The antibody covered a mixed surface on its target: one exposed face of a helix, nonpolar along much of its length but broken by acidic side chains, together with the edge of neighboring strands and a loop. The target was a bacterial TfoX N-terminal domain-containing protein, and the sequence used may be one domain of it. The binder was an antibody Fv. None of these antibodies was made or tested; structures and binding effects alike are computed predictions.

Target sequence: MFGGYGLYHCSKFFGIIHKGRLYFKVTPKTISLYKGHGMKPFRPNAKQTLKSFYEMPPDILEDAERLVAWAQEAGKK

Starting antibody: VH: EVQLVESGGGLVQPGGSLRLSCAASGFTVDSGLMHWVRQAPGKGLEWVASILLAIGIISYADSVKGRFTISADTSKNTAYLQMNSLRAEDTAVYYCARGGTSRTGSPSAIAYWGQGTLVTVSS VL: DIQMTQSPSSLSASVGDRVTITCRASQSIRDRLAWYQQKPGKAPKLLIYSASNLASGVPSRFSGSRSGTDFTLTISSLQPEDFATYYCQQSLSVISPRTFGQGTKVEIK

The predicted pose of the binder on its target:
């Protein structure tokens, strides 16, 4: 996947690891939280932007408990 | 009370395989990062592998990538390290370990360590 | 990969001495650095997390500090039980390696 790695929960694709960075699927409920941390959508190359995936904030990426909580939201329907 | 108890160490020939187990109590193996850290006789600490089971994140040291597999089983509350294609340089005490939580005040540090299990790879 | 350069590799000191051990990261790790104490035949014990915070039950004579990518563990007045090997470790990201320094052995002079 763009030279990256996909994350799944119960067969649901919710995340991408690409070149040492982590991106989660956003929903209308969560996208403002990512934007409030100054995060941008995933751009695997100069031509493509996957607007439904946003980079994980550094402070969340450093904290496994918070990361799991954000992942649970990303895996919801 | 958090406890980690490793088992499965022993003597094995080069090219052989061994599976280490880490029985956890006082927390669930899917509640945080689980680690394997090893220490060769007379040497320093070397991180081997980590798993965050809740979201499927796994990472390995380059020295073991492709030969070792970390896993965890929530029904037995146990983490594992499957070691294949063993080499003499894999001889070490292997520690199971767990990262801290926001409750313990050490979210990025390895707060809990087992007693270690010795793996000897020798002809 | 992030390299952790720890110094010195060993030192000799007397009870009551002030001891300083340093660790340098090859790139920024923010404050995501821990210090561990290990006695022979025992598992490591967490002393300091997030560069400067004492872990539960650790005596106040231990302290940690950060200046950029340079990190310091200080023992203000060395006690008999502090003769051990000390390791620094970075854990910047859940998805990346956890790199240890090579260790510093503190011995009785």
């Amino acid at each position: 996947m763009f030279g990256g790695y996909g994350l799944y929960h119960c067969s649901k694709f919710f995340g991408i690891i690409h070149k040492g960075r982590l991106y989660f699927k956003v929903t209308p409920k969560t996208i403002s939280l990512y934007k409030g941390h100054g995060m941008k959508p995933f751009r695997p190359n100069a031509k493509q932007t996957l607007k439904s995936f946003y980079e994980m904030p550094p402070d969340i990426l450093e904290d496994a408990e918070r990361l799991v909580a954000w992942a649970q939201e990303a895996g919801k329907k | 009370e958090v406890q980690l108890v490793e088992s499965g160490g022993g003597l094995v020939q080069p090219g052989g395989s061994l599976r280490l187990s880490c029985a956890a109590s006082g927390f669930t193996v899917d509640s945080g990062l689980m680690h394997w850290v090893r220490q060769a006789p007379g040497k320093g600490l070397e991180w081997v592998a980590s798993i965050l089971l809740a979201i499927g994140i796994i990472s390995y040291a380059d020295s073991v990538k492709g030969r070792f597999t970390i896993s965890a089983d929530t029904s037995k509350n146990t983490a594992y390290l499957q070691m294949n294609s063993l080499r003499a340089e894999d001889t070490a005490v292997y520690y199971c370990a767990r990262g801290g939580t926001s409750r313990t005040g050490s979210p990025s540090a390895i707060a809990y360590w087992g007693q270690g299990t010795l793996v000897t790879v020798s002809s | 990969d992030i390299q952790m350069t720890q110094s010195p590799s060993s030192l000799s000191a007397s009870v009551g001495d002030r001891v300083t051990i340093t660790c340098r990261a090859s790139q920024s790790i923010r404050d995501r650095l821990a210090w561990y104490q290990q006695k022979p035949g025992k598992a490591p014990k967490l002393l300091i997390y997030s560069a400067s915070n004492l872990a539960s039950g650790v005596p106040s004579r231990f302290s940690g500090s950060r200046s950029g990518t340079d990190f310091t563990l200080t023992i203000s007045s060395l006690q008999p039980e502090d003769f051990a090997t000390y390791y620094c470790q970075q854990s910047l990201s859940v998805i990346s390696p956890r790199t240890f320094g090579q260790g510093t052995k503190v011995e009785i002079k």

Antibody residues carry the prefix H: or L: and are numbered sequentially along each chain; target residues are introduced as such. In the starting model, the heavy chain lay over the nonpolar helix face, with H:L33, H:L52, H:A54 and H:I55 meeting target A64, L67, V68 and A71. H:I55 also reached target F14, and H:I57 met target L7. H:S102 hydrogen-bonded to target E65. On the light chain, L:R30 and L:R32 paired with target E62, L:V94 met target L61, A64 and L67, and L:I95 sat among target I17, G20, R21, L22 and L61. Each design below changed the running best.

### H:L33I + L:I95G

H:L33 rested against target A64, while L:I95 filled a nonpolar spot formed by target I17, G20, R21, L22 and L61. The first change kept a nonpolar side chain of the same size; the second removed the side chain altogether.

The design was inferior by the score, and the starting antibody remained the running best. The model gave no reliable placement, so new contacts could not be read. Loss of the nonpolar side chain at L:95 may have contributed, but the two changes were not separated.

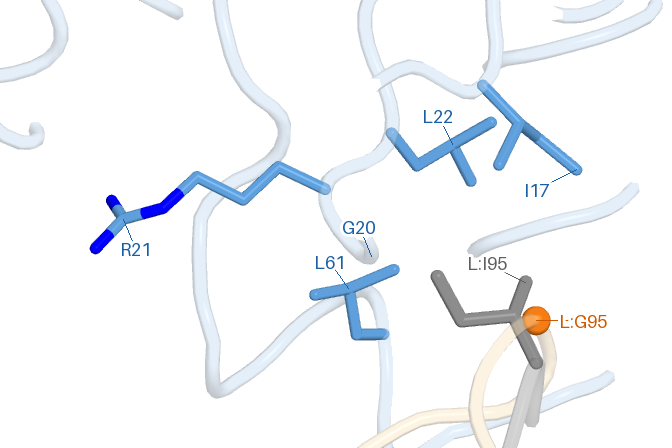
Close-up of L:I95G, with the old side chain in gray, the new residue in orange and target I17, G20, R21, L22 and L61 in blue. In every panel, a dashed line is a polar contact in that particular model; a bond that most other predictions lack is treated as absent in the text.

### L:R30W + L:S93A

L:R30 formed a salt bridge with target E62, and L:S93 lay against target L61. Tryptophan replaced the positive charge with a large aromatic ring, and alanine removed a small hydroxyl group.

This pair was predicted to be strongly damaging, so it was not carried forward. No dependable arrangement of the interface emerged. A plausible reason is that target E62 lost a positively charged partner, although the share due to L:S93A is unknown.

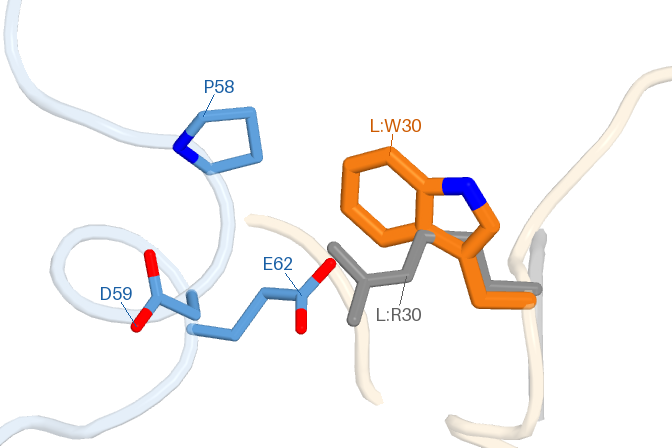
Close-up of L:R30W laid onto the earlier design's pose, with target P58, D59 and E62.

### L:R32L + L:I95F

L:R32 both packed against target E62 and formed a salt bridge with it. L:I95 still occupied its site by target I17, G20, R21, L22 and L61. Leucine removed the charge at the first position; phenylalanine put an aromatic ring at the second.

By the score the design was inferior, and the starting antibody stayed in place. The binding arrangement was again unresolved. Losing the charge opposite target E62 is one likely cost, but the larger side chain at L:95 could equally have mattered.

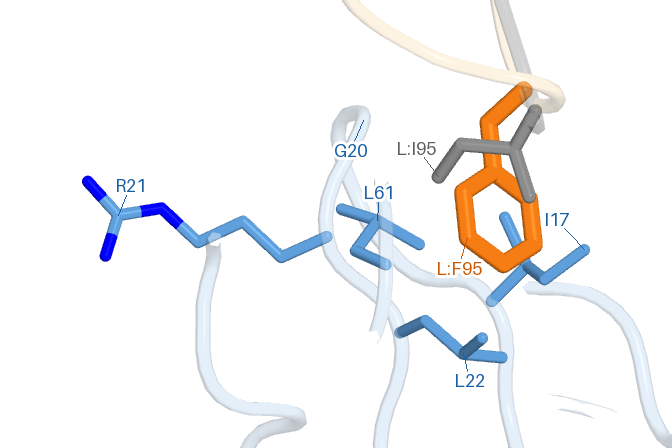
Close-up of L:I95F laid onto the earlier design's pose, with target I17, G20, R21, L22 and L61.

### H:I55W + L:R32H

H:I55 was the broadest nonpolar contact of the heavy chain, touching target F14, L67, V68 and A71. L:R32 supplied its packing and salt bridge to target E62. The changes introduced a much larger aromatic side chain and a histidine, which is mostly uncharged at neutral pH.

The combination was far inferior by the score and was set aside. Its placement was too uncertain to assign contacts. Tryptophan may have been too bulky for the space held by isoleucine, with the weaker charge at L:32 a second possible cause.

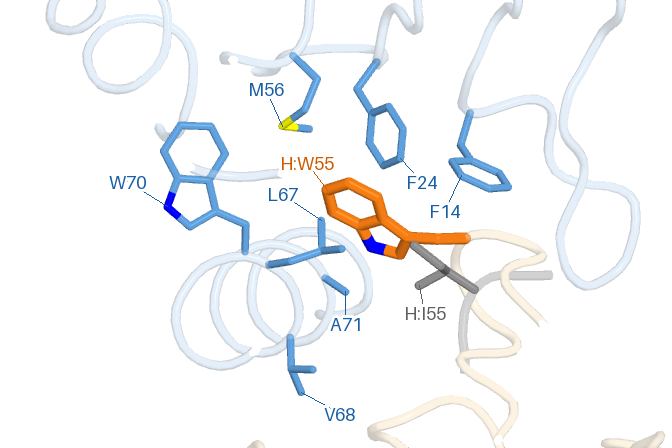
Close-up of H:I55W, with target F14, F24, M56, L67, V68, W70 and A71.

### H:L52Y + H:S102E

H:L52 packed against target A64 and V68. H:S102 made hydrogen bonds to target E65 through both its backbone and its side chain. Tyrosine added an aromatic ring and a hydroxyl group at the first site, while glutamate brought a negative charge to the second.

These changes were predicted to be damaging, and the running best did not change. No trustworthy contacts were available for the new residues. Repulsion between H:E102 and the acidic target E65 is a reasonable inference, though H:L52Y may also have contributed.

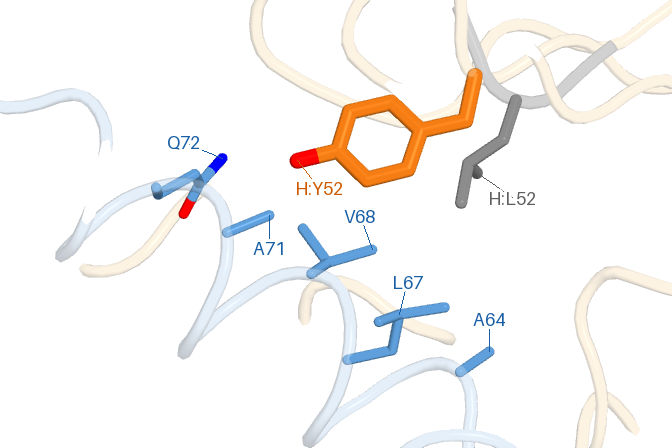
Close-up of H:L52Y, with target A64, L67, V68, A71 and Q72.

### H:S102K + L:I95Q

The hydrogen bonds from H:S102 to target E65 were again at stake, this time with lysine as the replacement. L:I95, in contact with target I17, G20, R21, L22 and L61, became the polar glutamine.

The design proved inferior by the score, leaving the starting antibody as the running best. H:K102 made only slight contact with target E65, and L:Q95 formed a side-chain hydrogen bond to the backbone of target G20. H:I57 no longer packed against target L7. The polar side chain probably replaced the nonpolar contacts of isoleucine poorly.

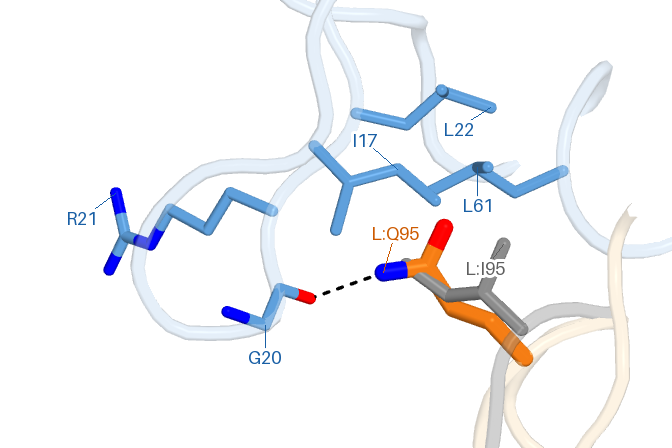
Close-up of L:I95Q, with target I17, G20, R21, L22 and L61.

### H:A54M + H:S102K

H:A54 touched target V68, and H:S102 held its hydrogen bonds to target E65. Methionine lengthened the nonpolar side chain at H:54; lysine was again placed at H:102.

Together the changes were predicted to be tolerated, with the score essentially unchanged, so the starting antibody was kept. H:M54 still packed against target V68, H:K102 only grazed target E65, and L:L92 gained a contact with target E62. The preserved nonpolar contact at H:54 is consistent with this near-neutral result.

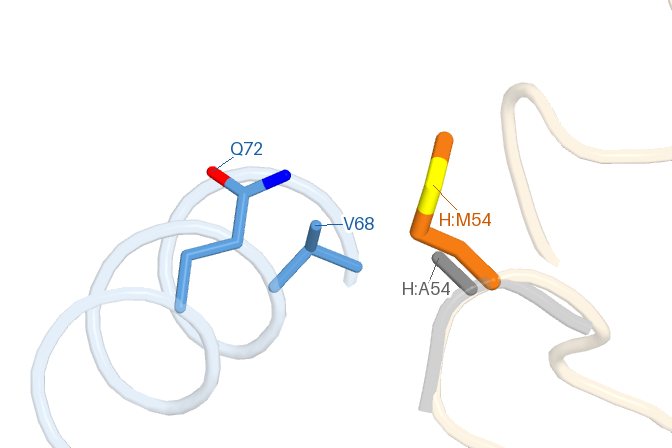
Close-up of H:A54M, with target V68 and Q72.

### H:I57Y + L:I95Y

H:I57 packed against target L7, and L:I95 against target I17, G20, R21, L22 and L61. Both isoleucines became tyrosine, a larger aromatic residue with a polar hydroxyl group.

The outcome was a large loss: the design was far inferior by the score and was not retained. The model could not place the interface with confidence. Added size and polarity at two nonpolar sites offer a likely explanation, without showing which site was the more sensitive.

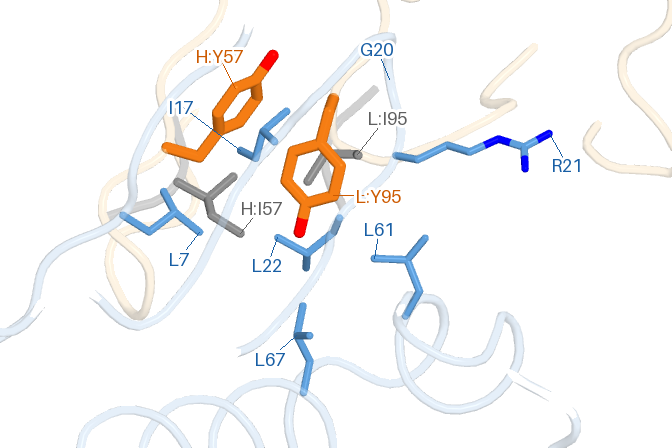
Close-up of L:I95Y and H:I57Y, with target L7, I17, G20, R21, L22, L61 and L67.

### H:T101S + L:S96R

H:T101 made only marginal contact with target E65, and L:S96 had no steady contact with the target. Serine trimmed a methyl group from the first residue; arginine gave the second a long, positively charged side chain.

The pair was superior by the score and became the running best. H:S101 still only skimmed target E65, while L:R96 came lightly against target G20. Elsewhere, H:P107 packed against target D63, and L:D31 moved near target E62, placing two negative charges close together. These modest contacts do not clearly explain the gain.

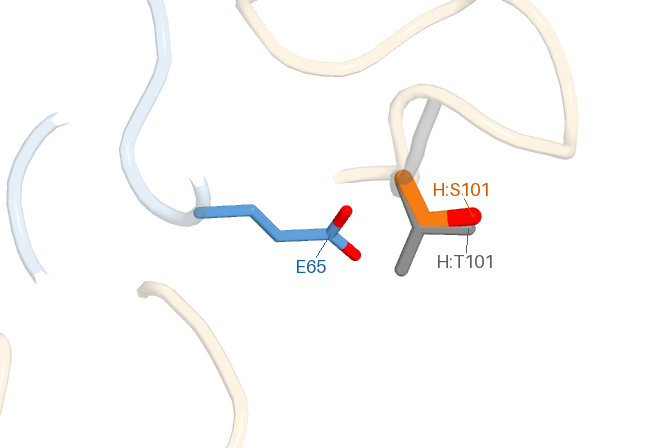
Close-up of H:T101S, with target E65.

### H:A54P + H:R103K

In the new running best, H:A54 packed against target V68 and H:R103 had no steady target contact. Proline put a rigid nonpolar residue at H:54, whereas lysine preserved the positive charge at H:103.

The changes were predicted to be advantageous, and this design replaced the running best. H:P54 packed against target H9 and V68 and formed a backbone hydrogen bond to H9; H:K103 lightly touched target E65. H:L52 gained contact with target L67, and L:L92 with E62. H:I55 lost its contact with target L67, H:P107 lost D63, and L:D31 was no longer close to E62. The added contacts around H:54 may have helped, but H:R103K was not tested separately.

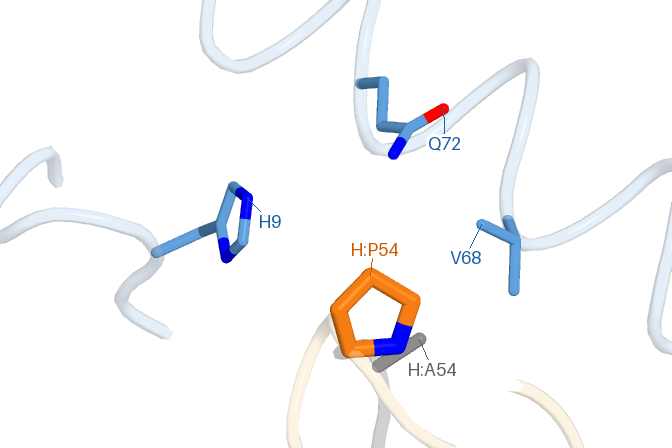
Close-up of H:A54P, with target H9, V68 and Q72.

### L:S93G + L:V94P

L:S93 now made only slight contact with target L61. L:V94 was more engaged, packing against target A64 and L67 and sharing a backbone-to-backbone hydrogen bond with L61. The changes introduced glycine and proline side by side.

The design was far inferior by the score, so the running best stood. L:G93 lay near target L61 and E62, and L:P94 packed against L61 and L67, but the backbone hydrogen bond to L61 was gone. So was the one from H:P54 to target H9. Proline lacks a backbone N–H, which may have made it a poor fit at L:94.

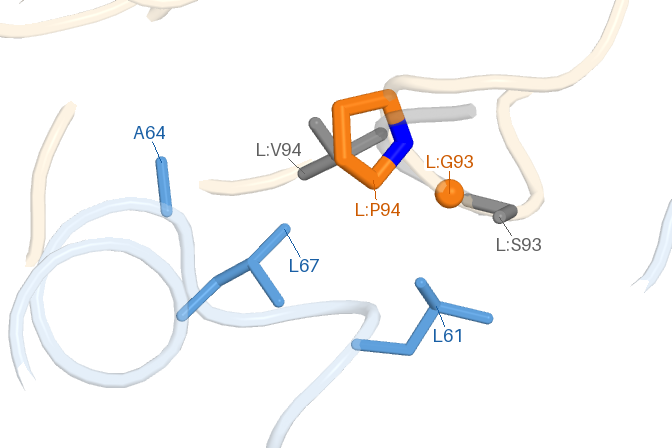
Close-up of L:V94P and L:S93G, with target L61, A64 and L67.

### H:I55F + L:I95Q

H:I55 packed against target V68 and A71, and L:I95 against target R21, L22 and L61. Phenylalanine enlarged the first side chain and made it aromatic; glutamine made the second polar.

This combination was inferior by the score and was not adopted. The antibody took a different pose, in which H:F55 met target F24, Y34, M56, L67, W70 and A71, while L:Q95 kept only L61. More contacts at H:55 therefore did not bring a better predicted result. Because the whole pose shifted, the contacts do not isolate a cause.

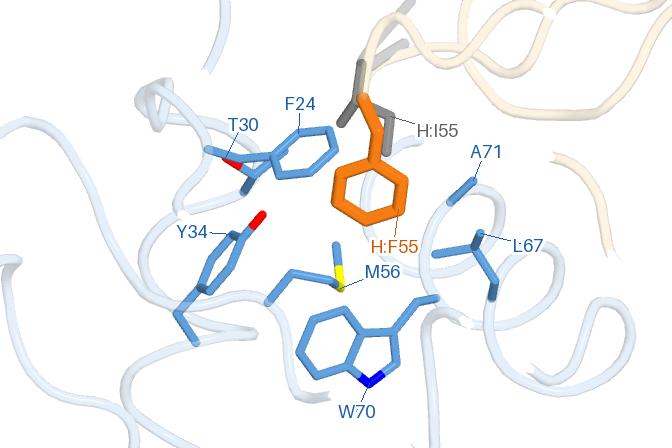
Close-up of H:I55F, with the old binder laid onto the new pose and target F24, T30, Y34, M56, L67, W70 and A71.

### H:I57Y + L:R30L

H:I57 packed against target L7 and L67. L:R30 packed against target E62 and formed a salt bridge with it. Tyrosine returned at H:57, this time beside a leucine that removed the charge at L:30.

The pair was predicted to be severely damaging, and the running best was unchanged. No reliable pose was obtained. Loss of the charge pairing with target E62 is a plausible contributor, as is placing a bulkier, more polar residue at the nonpolar H:57 site.

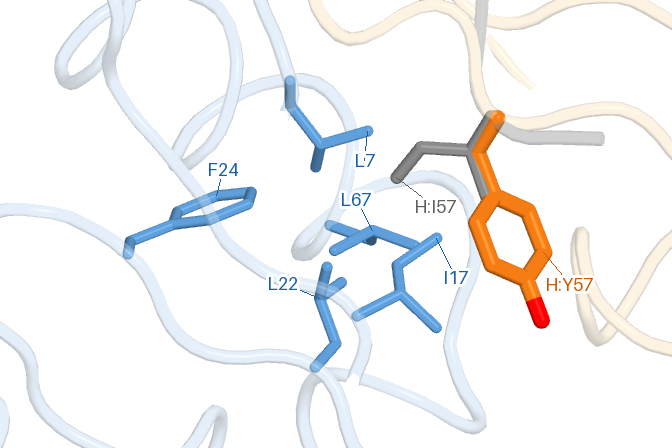
Close-up of H:I57Y, with target L7, I17, L22, F24 and L67.

### H:S102R + L:L92H

H:S102 hydrogen-bonded to target E65 through its backbone and side chain, and L:L92 packed against target E62. Arginine brought length and positive charge to H:102; histidine made L:92 more polar.

The design was superior by the score and became the running best. H:R102 formed salt bridges with target D63 and E65, packed against E65 and kept a backbone hydrogen bond to it. L:H92 touched target L61 and E62 only lightly. L:R32 packed against E62 but lost its salt bridge, L:D31 again lay near that acidic residue, and H:P54 lost its packing on V68. The new charge pairing at H:102 probably helped, although L:L92H was changed at the same time.

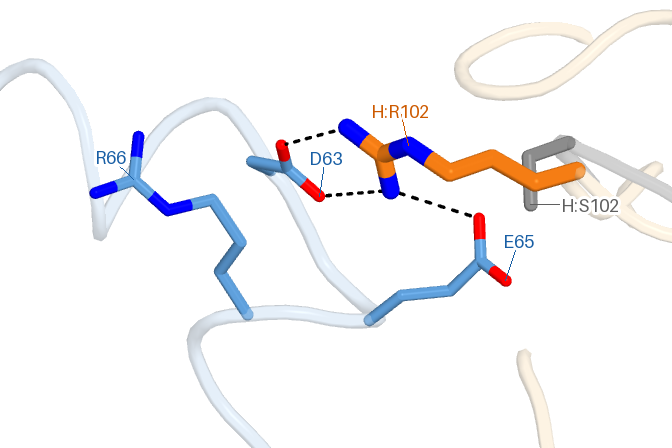
Close-up of H:S102R, with target D63, E65 and R66.

### H:R102S + L:H92V

H:R102 now held the salt bridges to target D63 and E65, while L:H92 had slight contact with L61 and E62. The first change restored the original serine; the second introduced a small nonpolar valine.

By the score, this design was inferior, and the arginine-containing antibody remained the running best. H:S102 recovered its backbone and side-chain hydrogen bonds to target E65, and L:V92 packed against E62. Losing the positive charge near two acidic residues is a likely reason, with the effect of L:H92V unresolved.

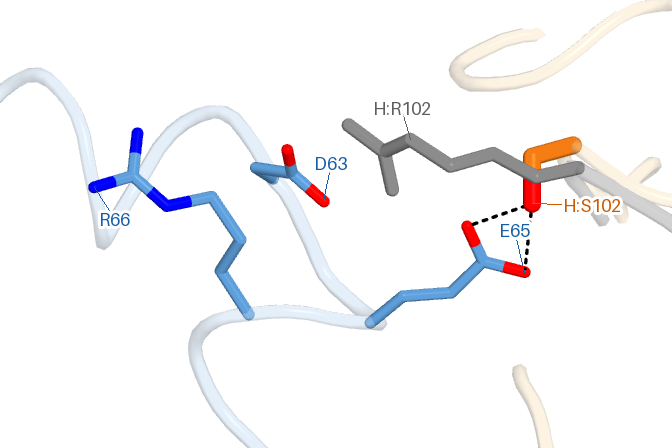
Close-up of H:R102S, with target D63, E65 and R66.

### L:A55D + L:V94I

L:A55 had no steady target contact. L:V94 packed against target A64 and L67 and shared its backbone hydrogen bond with L61. Aspartate added a negative charge at the first position; isoleucine slightly enlarged the nonpolar side chain at the second.

The pair was predicted to be tolerated, with no clear change in score, and the running best was kept. L:D55 remained without steady contact, while L:I94 reproduced all the contacts of valine. The similar size and nonpolar character of the two residues fit this result.

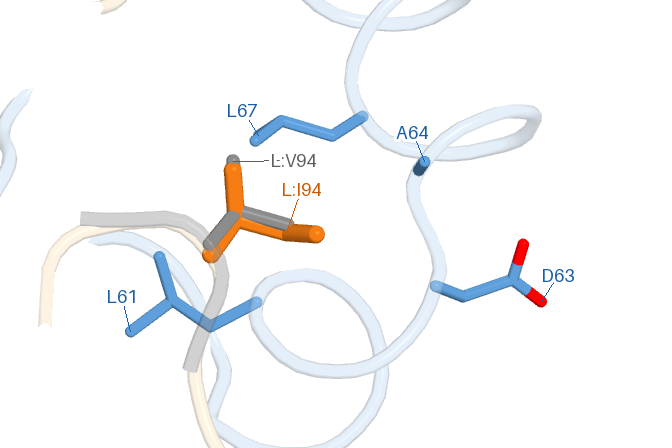
Close-up of L:V94I, with target L61, D63, A64 and L67.

The overall best was therefore the design that introduced H:S102R + L:L92H on top of the earlier retained changes. It was superior to the starting antibody by a large margin in the score, with moderate confidence in its predicted interface.

Final antibody: VH: EVQLVESGGGLVQPGGSLRLSCAASGFTVDSGLMHWVRQAPGKGLEWVASILLPIGIISYADSVKGRFTISADTSKNTAYLQMNSLRAEDTAVYYCARGGSRKTGSPSAIAYWGQGTLVTVSS VL: DIQMTQSPSSLSASVGDRVTITCRASQSIRDRLAWYQQKPGKAPKLLIYSASNLASGVPSRFSGSRSGTDFTLTISSLQPEDFATYYCQQSHSVIRPRTFGQGTKVEIK

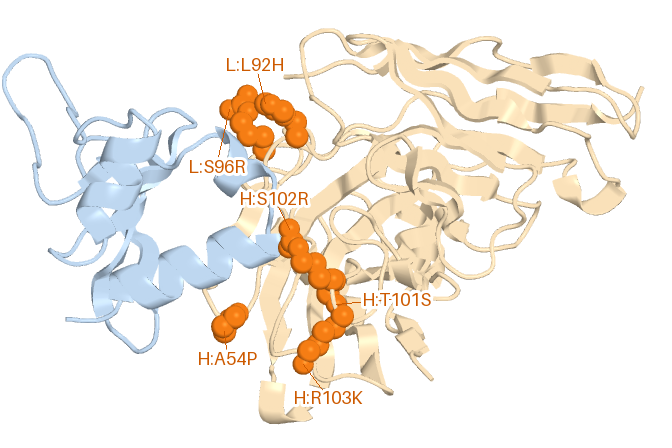
The whole final complex, with the target in pale blue, the binder in pale orange and the side chains that differ from the start shown as orange spheres.

### What this target wants from a binder

The predictions favored nonpolar side chains over the helix face. H:L33, H:L52, H:I55 and H:I57 carried this contact in the final model, meeting target A64, L67, V68, A71 and L7. Tyrosine at H:57 appeared in two far inferior designs, and larger aromatic residues at H:55 also fared poorly, but always with another change. At H:54, proline belonged to an advantageous pair, while methionine was tolerated alongside H:S102K.

On the light chain, isoleucine at L:95 was favored beside target R21, L22 and L61: glycine, glutamine, phenylalanine and tyrosine all appeared in inferior designs. Valine or isoleucine suited L:94, whereas proline there, combined with L:S93G, was strongly disfavored.

The acidic residues called for positive charge. Arginine was favored at L:30 and L:32 near target E62, and at H:102 near D63 and E65. Lysine at H:102 made weaker contact and gave mixed results, so charge alone was not enough. Glutamate there was best avoided, though its one test included H:L52Y. Because changes came in pairs, these preferences remain predictions about combinations, not measured effects of single residues.